Changing a minibinder against bacterial thioredoxin

The target, a bacterial thioredoxin: MVLKFTDANFEDEVINSDMPVLVDFWAEWCGPCRMIAPIIERLAIDYLGQVKVGKLNVDENRETAIALGIMSIPTVMIFKDGKVLDTIIGYQPENVFREKIEKALKK

The starting design, a 71-residue minibinder: SRERREKYYQVIEAQMPVFERELREYRERRARGELPGPGEPQPIFADERVRENEEFFREHREQRARERRER

Co-folded model of the target and the binder:
């Protein structure tokens, strides 16, 4: 299941998470965001219990988007131990996301 | 509390150079008249919101410097 991250829960659910977190930054008007949505859903299933997978709507959660310097969507960030390990900007094929997740799990 | 926010502040500070690089690339593309294609990343804000982000990071930096002097 793809989790919902917000300004209210981002610090606790993402920054202070005990496992790696993949965050999909998106908005309703973003066509390319819909192209990666099925990829994000598959990753949430395949990595359940190993990686938290969730999304943050940048129109509804402006404080977090501004603080992280998000300039365009889709943007995906992978967090581990309160640090951004990787940032993926724009559409990428599923294997790119999997490679970066596997890198986060190895560290 | 201040201690709980320290980890969050460290994330913000680590994102500053990423933001600066992305902003530079954005401005260079706009100066060349390049527009994002339908499948490319879509900007989430207008130029005034770019200034808002710049102001946020400047104010964050000043706040952190002030806090260090008080310690």
């Amino acid at each position: 299941m793809v989790l919902k991250f917000t300004d209210a829960n981002f610090e606790d659910e993402v920054i202070n998470s005990d496992m790696p977190v993949l965050v999909d930054f998106w908005a309703e008007w973003c066509g390319p965001c819909r192209m990666i949505a099925p990829i994000i859903e598959r990753l949430a299933i395949d990595y359940l219990g190993q990686v938290k997978v969730g999304k943050l709507n940048v129109d509804e959660n402006r404080e977090t988007a501004i603080a992280l310097g998000i300039m365009s969507i889709p943007t995906v960030m992978i967090f581990k131990d309160g640090k951004v390990l990787d940032t993926i900007i724009g559409y990428q094929p599923e294997n790119v996301f999997r490679e970066k997740i596997e890198k986060a799990l190895k560290k | 509390s201040r201690e709980r926010r320290e980890k969050y502040y460290q994330v913000i500070e680590a994102q500053m150079p990423v933001f600066e690089r992305e902003l530079r690339e954005y401005r260079e593309r706009r100066a060349r008249g390049e527009l994002p294609g339908p499948g490319e990343p879509q900007p989430i804000f207008a130029d005034e919101r770019v200034r808002e982000n710049e102001e946020f990071f400047r104010e964050h930096r000043e706040q952190r410097a002030r806090e260090r002097r008080e310690r």

The binder began with two helices against a largely nonpolar site. The first lay along the target's Ile15, Ala67 and Leu68 and reached Met71. The second touched Trp29, Ile66 and the loop from Gly69 to Ile73. All structures and outcomes here were computed, and none came from an assay. Each mutant was built on and compared with the reference, the best design up to that point.

The first mutant was E22R+P41V. The binder's Glu22 and Pro41 both rested on target Ile89, and Pro41 also met Gly90. Predicted affinity fell, and the reference was kept. No reliable pose emerged, so neither the charge reversal nor the loss of proline's rigidity could be singled out.

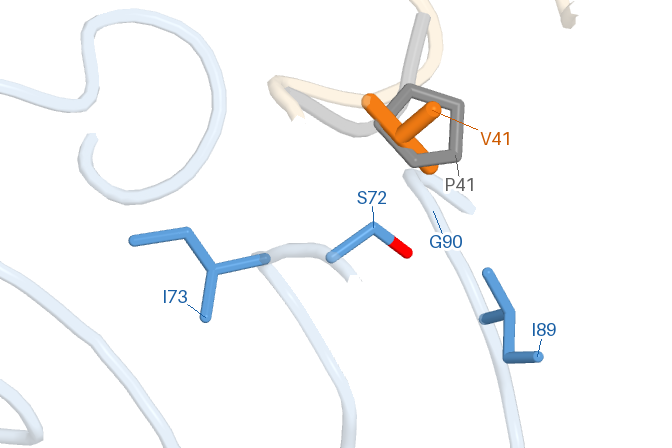
P41V near target Ser72, Ile73, Ile89 and Gly90, with the old side chain gray, the new one orange and the target's residues blue. Each close-up shows one of several predicted models, with close polar atoms joined by dashes; the description keeps to bonds found in a majority of the models.

E52W replaced a glutamate in the second helix that grazed target Ile66. Predicted affinity was essentially unchanged, and the change was dropped. The model could not place this mutant with confidence, leaving no evidence that the large ring had found a home.

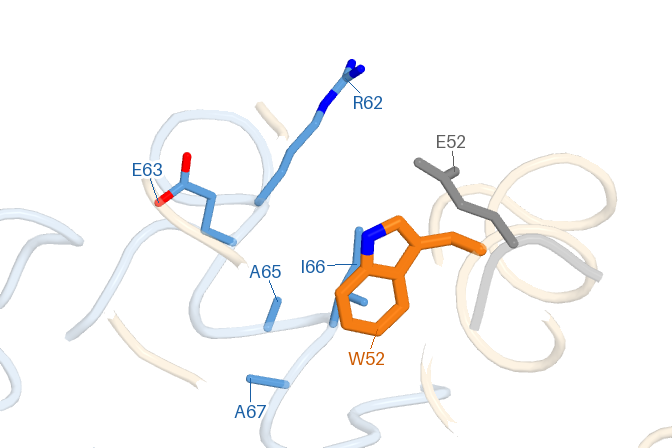
E52W laid onto the earlier design's pose, with target Arg62, Glu63, Ala65, Ile66 and Ala67.

In Y8L+A46V+N53S, the binder's Tyr8 had lain against target Ile15 and its Asn53 against Ile66, while Ala46 had no lasting contact. Predicted affinity rose, and this became the reference. Leu8 touched target Glu11 and Ile15, Ser53 hydrogen-bonded to the backbone of Ile66, and Val46 stayed clear. Binder Arg49 also gained a salt bridge to target Asp59. The short serine may have let the helix settle closer, though no change was tested alone.

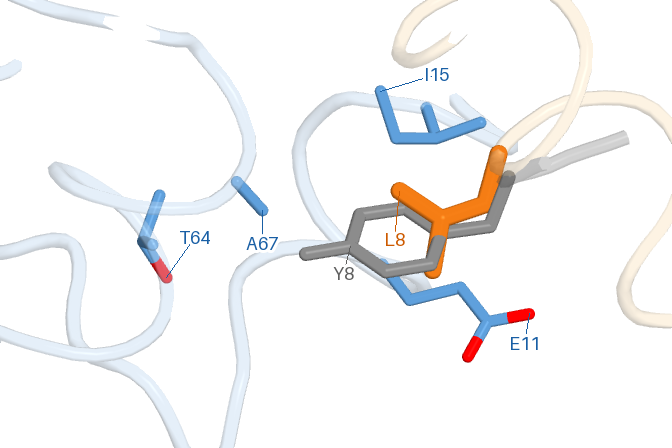
Y8L with target Glu11, Ile15, Thr64 and Ala67.

D47R+V50I+H60F altered three second-helix residues, none in steady contact with the target. By the model it was about as likely to bind as the reference, which stayed. The new side chains did not engage the target either.

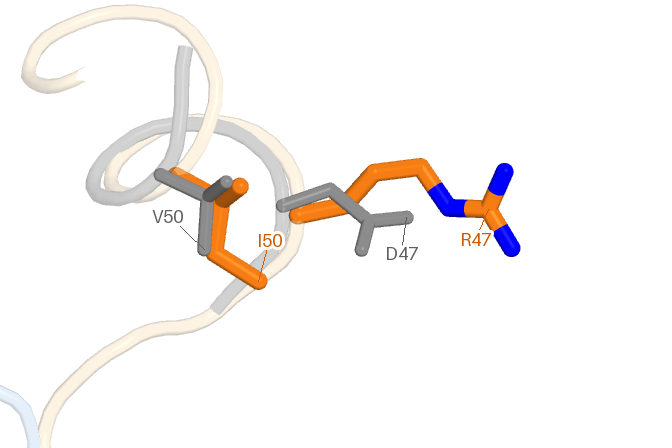
V50I and D47R, with no target residue close enough to draw.

Next came K7Y+V11F+F57E. The binder's Lys7 and Val11 brushed the target around Ile15 and Gly82, and Phe57 covered Ala67 and Gly69. Predicted affinity fell sharply, and the mutant was discarded. It had no dependable pose. Two new rings may have crowded the first helix, or glutamate may have been a poor cover for a nonpolar patch.

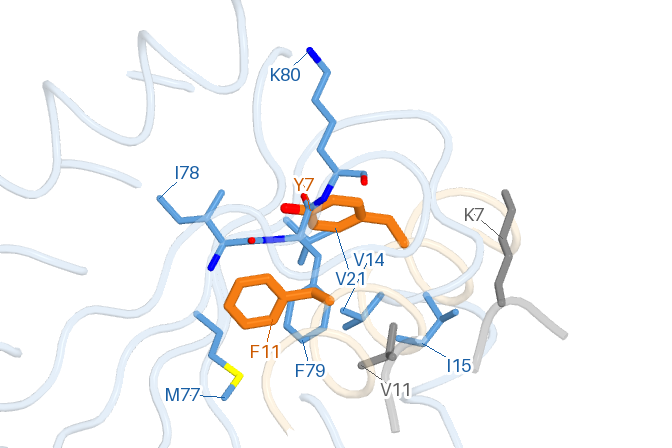
V11F and K7Y laid onto the earlier design's pose, with target Val14, Ile15, Val21 and Met77 to Lys80.

V50I+H60F revisited two of the positions lacking steady contacts, this time leaving Asp47 in place. The model found it more likely to bind, and it became the reference. Neither new residue settled against the target, so contacts did not explain the gain. Comparison with the earlier triple mutant suggested that D47R had offset the benefit in that setting.

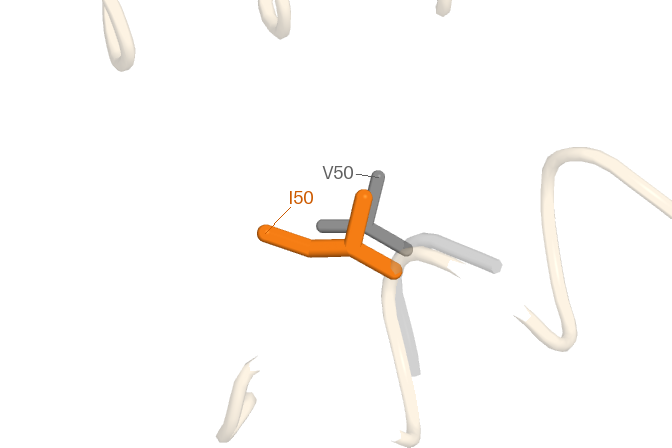
V50I, with no target residue close enough to draw.

V11I+F57Y changed the valine that skimmed target Ile15 and the phenylalanine over Ala67 and Gly69. Predicted affinity held level, and the reference stood. Ile11 nestled against target Ile15, Phe79, Gly82 and Lys83, and Tyr57 hydrogen-bonded to the backbone of Ala67 and Gly69, while binder Leu8 lost target Glu11. These conservative changes seemed tolerated, but new contacts did not guarantee a gain.

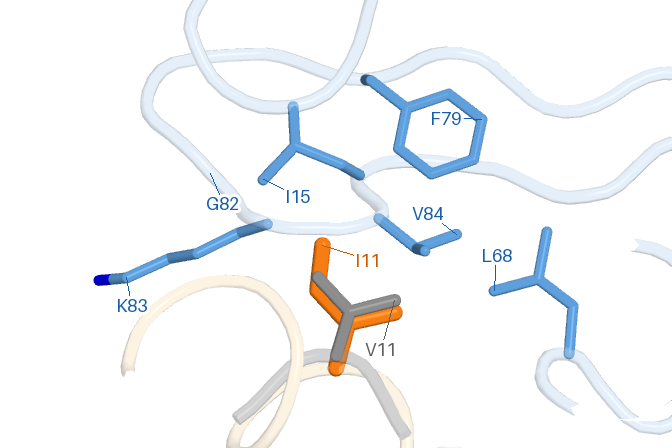
V11I with target Ile15, Leu68, Phe79, Gly82, Lys83 and Val84.

E40D shortened a binder loop residue that only just reached target Pro32. There was no clear shift in predicted affinity, and the change was not kept. Asp40 remained marginal, with the same charge, and small gains and losses of packing elsewhere may have cancelled.

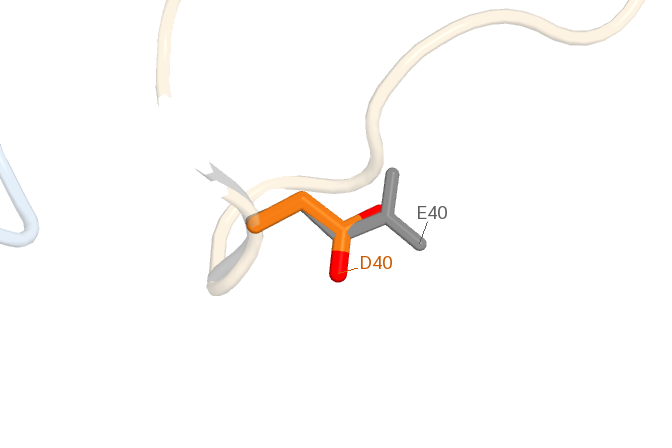
E40D, with no target residue close enough to draw.

P43E removed a proline near the start of the second helix, in slight contact with target Trp29, Met71 and Ser72. Predicted affinity rose greatly, making this the reference. Glu43 lay against target Trp29, Cys30 and Pro32 and took over from binder Gln42 a backbone hydrogen bond with Ile73. Binder Phe45 now filled the site that Ile44 had held. Proline lacks an amide hydrogen and restricts the backbone, so removing it probably let this segment shift by a residue and fit better. The glutamate's charge may have mattered little.

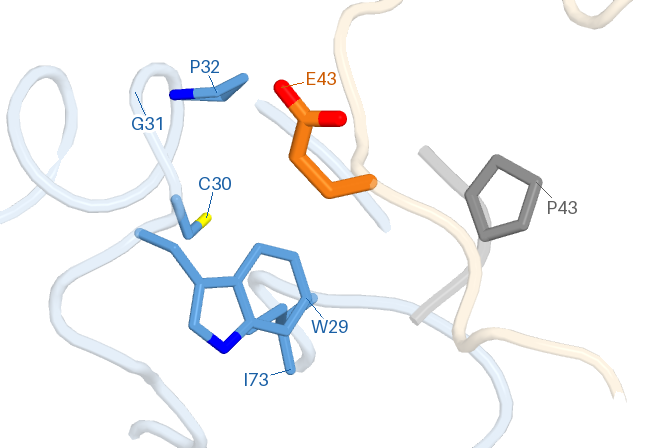
P43E with the old binder laid onto the new pose, beside target Trp29, Cys30, Gly31, Pro32 and Ile73.

In R4Y+V11N+F45S, the binder's Arg4 had formed a salt bridge with target Asp12, Val11 had touched Ile15, and Phe45 had sat among Trp29, Val58, Ile70, Met71 and Ile73. By the model this mutant was far less likely to bind, and it was set aside. No trustworthy pose was found. Emptying the ring's hydrophobic site was a plausible cause, but a charge pair and a nonpolar valine went with it.

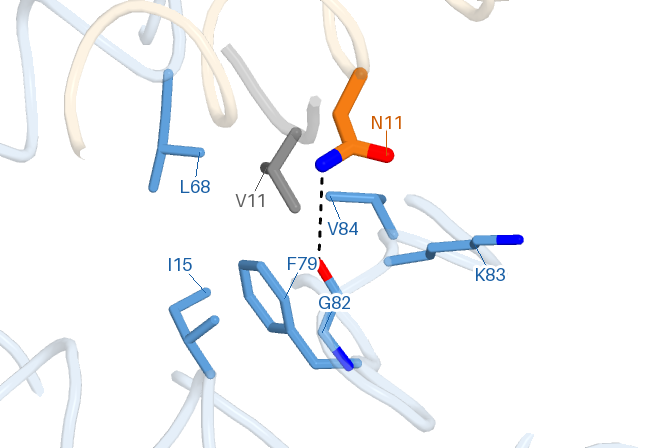
V11N with target Ile15, Leu68, Phe79, Gly82, Lys83 and Val84.

V11D+P41A+E43Q changed the valine on target Ile15, the proline against Pro32 and Tyr91, and the glutamate beside Trp29. A large fall in predicted affinity followed, and the reference remained. The pose was again uncertain. A charge beside Ile15 could have been costly, as could a looser backbone at position 41, but the effects were not separated.

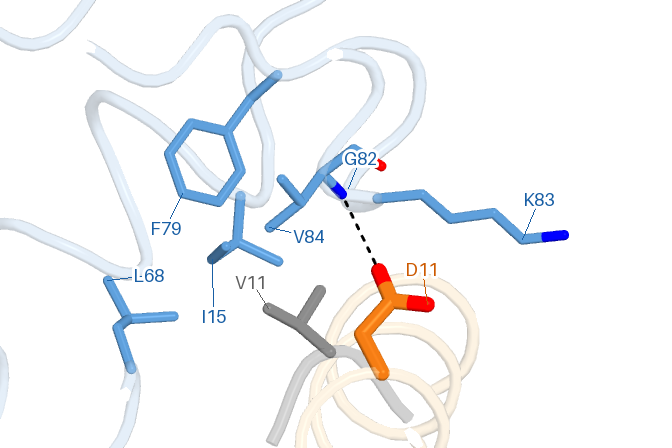
V11D with target Ile15, Leu68, Phe79, Gly82, Lys83 and Val84.

D47R was then tried alone, at a position still without steady contact. Predicted affinity rose, and the mutant became the reference. Arg47 did not engage the target itself. Binder Pro41 and Gln42 gained contact with target Trp29, and Val46 with Met71, while Arg49 lost its salt bridge to Asp59. The effect was presumably indirect. Since the same change had not helped earlier, its value may have depended on the rearrangement that came with P43E.

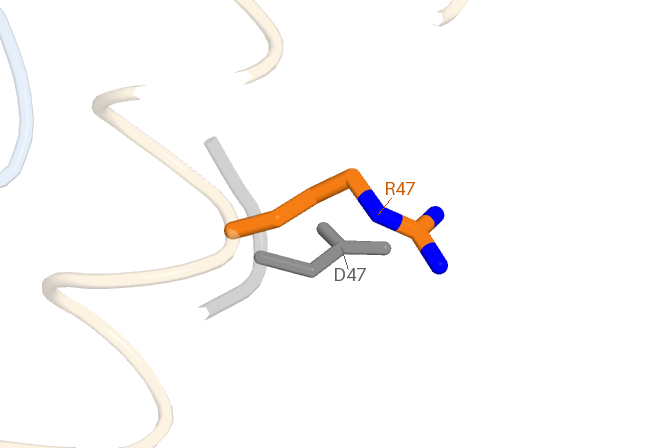
D47R, with no target residue close enough to draw.

R4H+L8M replaced the arginine paired with target Asp12 and the leucine on Glu11 and Ile15. Predicted affinity stayed about the same, so neither change was carried forward. His4 touched target Asn16, and Met8 added Phe10 to leucine's contacts. The salt bridges from binder positions 4 and 5 both disappeared, suggesting that they were dispensable or that extra packing compensated.

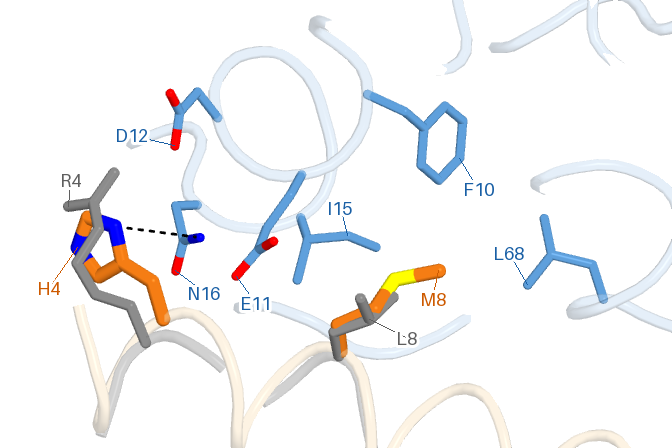
L8M and R4H with target Phe10, Glu11, Asp12, Ile15, Asn16 and Leu68.

In V46L+S53L+F56K, the binder's Val46 had touched target Met71, Ser53 had bonded to the backbone of Ile66, and Phe56 had covered Ile66 and Ala67. Predicted affinity dropped steeply, and the mutant was rejected. Leu46 kept Met71, Leu53 met Ile66 and Gly69 without the hydrogen bond, and Lys56 retained only Ile66. Binder Phe19, Tyr26 and Phe57 lost contacts too, as though the bulk at position 53 had pushed the helices outward.

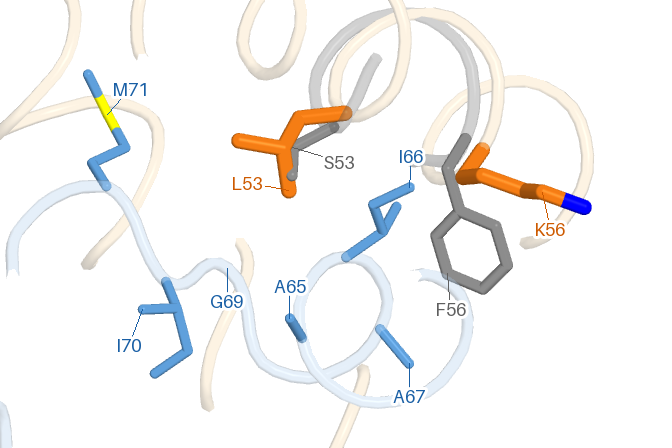
S53L and F56K with target Ala65, Ile66, Ala67, Gly69, Ile70 and Met71.

L23N+F45L changed two binder residues on target Met71, with Phe45 also touching Trp29 and Val58. The model judged it less likely to bind, and the reference was retained. Asn23 still met Met71. Leu45 lost Val58 but reached Ile70 and Ile73 and made a backbone hydrogen bond with Met71. A polar amide and a smaller side chain probably covered this greasy region less well, though either could have been responsible.

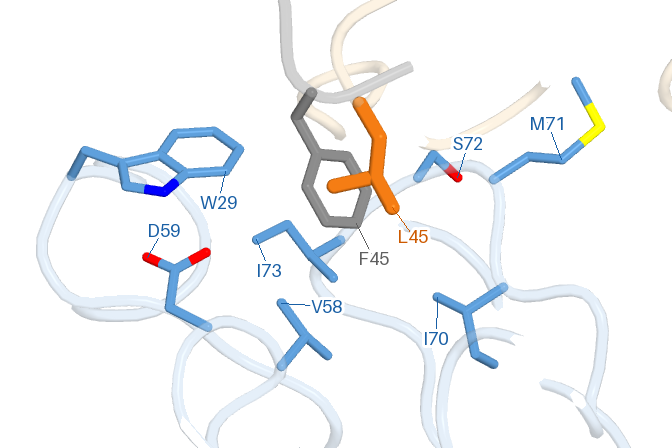
F45L with target Trp29, Val58, Asp59 and Ile70 to Ile73.

R5E+I50L+S53A involved the binder's Arg5, paired with target Glu11, Ile50, which by now lay on Met71, and Ser53, bonded to Ile66. Predicted affinity fell a long way, and nothing was kept. Glu5 had a backbone hydrogen bond to Glu11 but no salt bridge. Leu50 and Ala53 only grazed their partners, and binder Leu23 and Tyr26 lost Met71. Charge repulsion, looser packing and the missing hydroxyl could each have contributed.

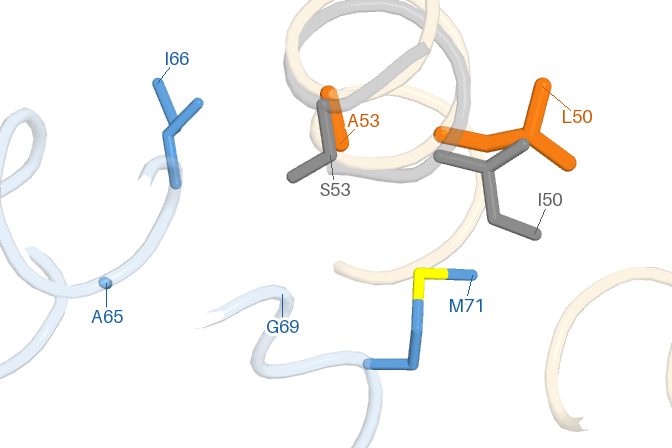
S53A and I50L with target Ala65, Ile66, Gly69 and Met71.

V46L+F57T changed the valine on target Met71 and the ring over Ala67 and Gly69. This mutant was less likely to bind, by the model, and was not adopted. Leu46 preserved its contact, but Thr57 made no lasting one, and binder Gln15 lost its hydrogen bond to the backbone of target Leu68. Threonine was probably too short to replace the ring.

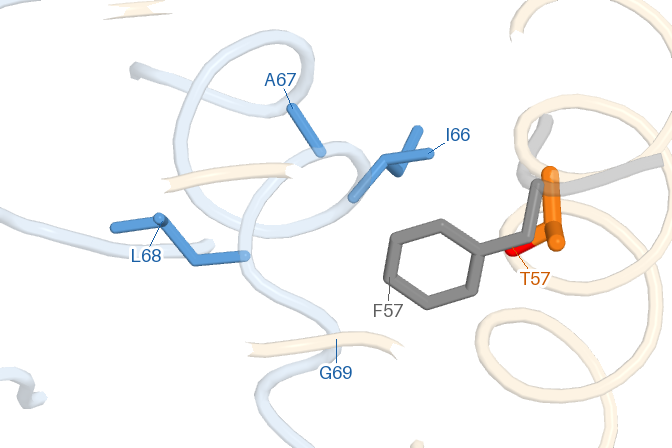
F57T with target Ile66, Ala67, Leu68 and Gly69.

R49Y replaced an arginine that hydrogen-bonded to the backbone of target Val58 while lying near the like-charged Arg62. Predicted affinity fell, leaving the reference in place. Tyr49 kept the Val58 bond, added one to Arg62, and leaned on Arg62, Ala65 and Ile66. These apparently favorable contacts did not explain the loss.

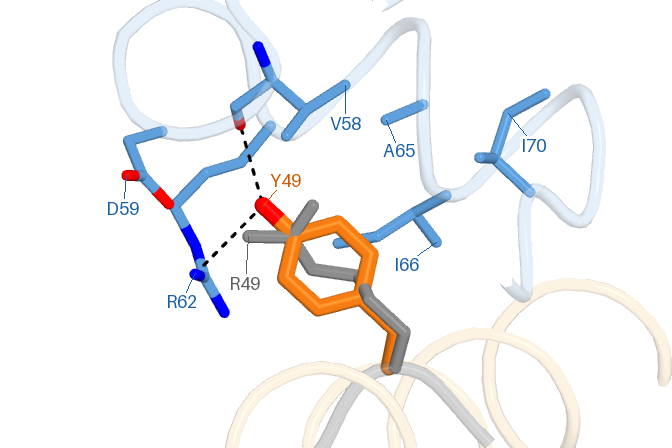
R49Y with target Val58, Asp59, Arg62, Ala65, Ile66 and Ile70.

The best design overall carried Y8L+P43E+A46V+D47R+V50I+N53S+H60F. Its predicted affinity was far above that of the start, and its interface was modelled with confidence.

Its sequence: SRERREKLYQVIEAQMPVFERELREYRERRARGELPGPGEPQEIFVRERIRESEEFFREFREQRARERRER

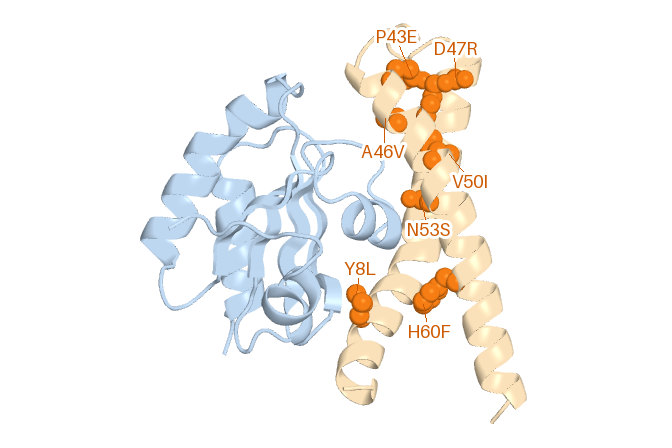
The final complex, with the target pale blue, the binder pale orange and side chains that differ from the start as orange spheres.

For this target, the predictions favored a hydrophobic collar around Met71, supplied by the binder's Phe19, Leu23, Tyr26, Phe45, Val46 and Ile50, with Phe45 also reaching Trp29 and Val58. Along target Ile66 to Gly69, they favored aromatic rings at binder positions 56 and 57, a small hydrogen-bonding serine at 53, and Gln15 bonded to the backbone of Leu68. Near target Ile15, moderate nonpolar side chains suited binder positions 8 and 11. At the edges, binder Arg4, Arg5 and Glu52 paired with target Asp12, Glu11 and Arg62, although the first two pairs seemed replaceable.

The clearest single changes were at position 43, where glutamate was strongly preferred to proline, and position 47, where arginine helped in the later design. Neither residue held a steady contact in the final pose. The predictions disfavored tyrosine at 49, along with mutants that removed the rings at 45, 56 or 57, replaced Ser53, or put a polar or bulky residue at 11. Those last patterns came from combined changes, so they implicated positions without proving any one responsible.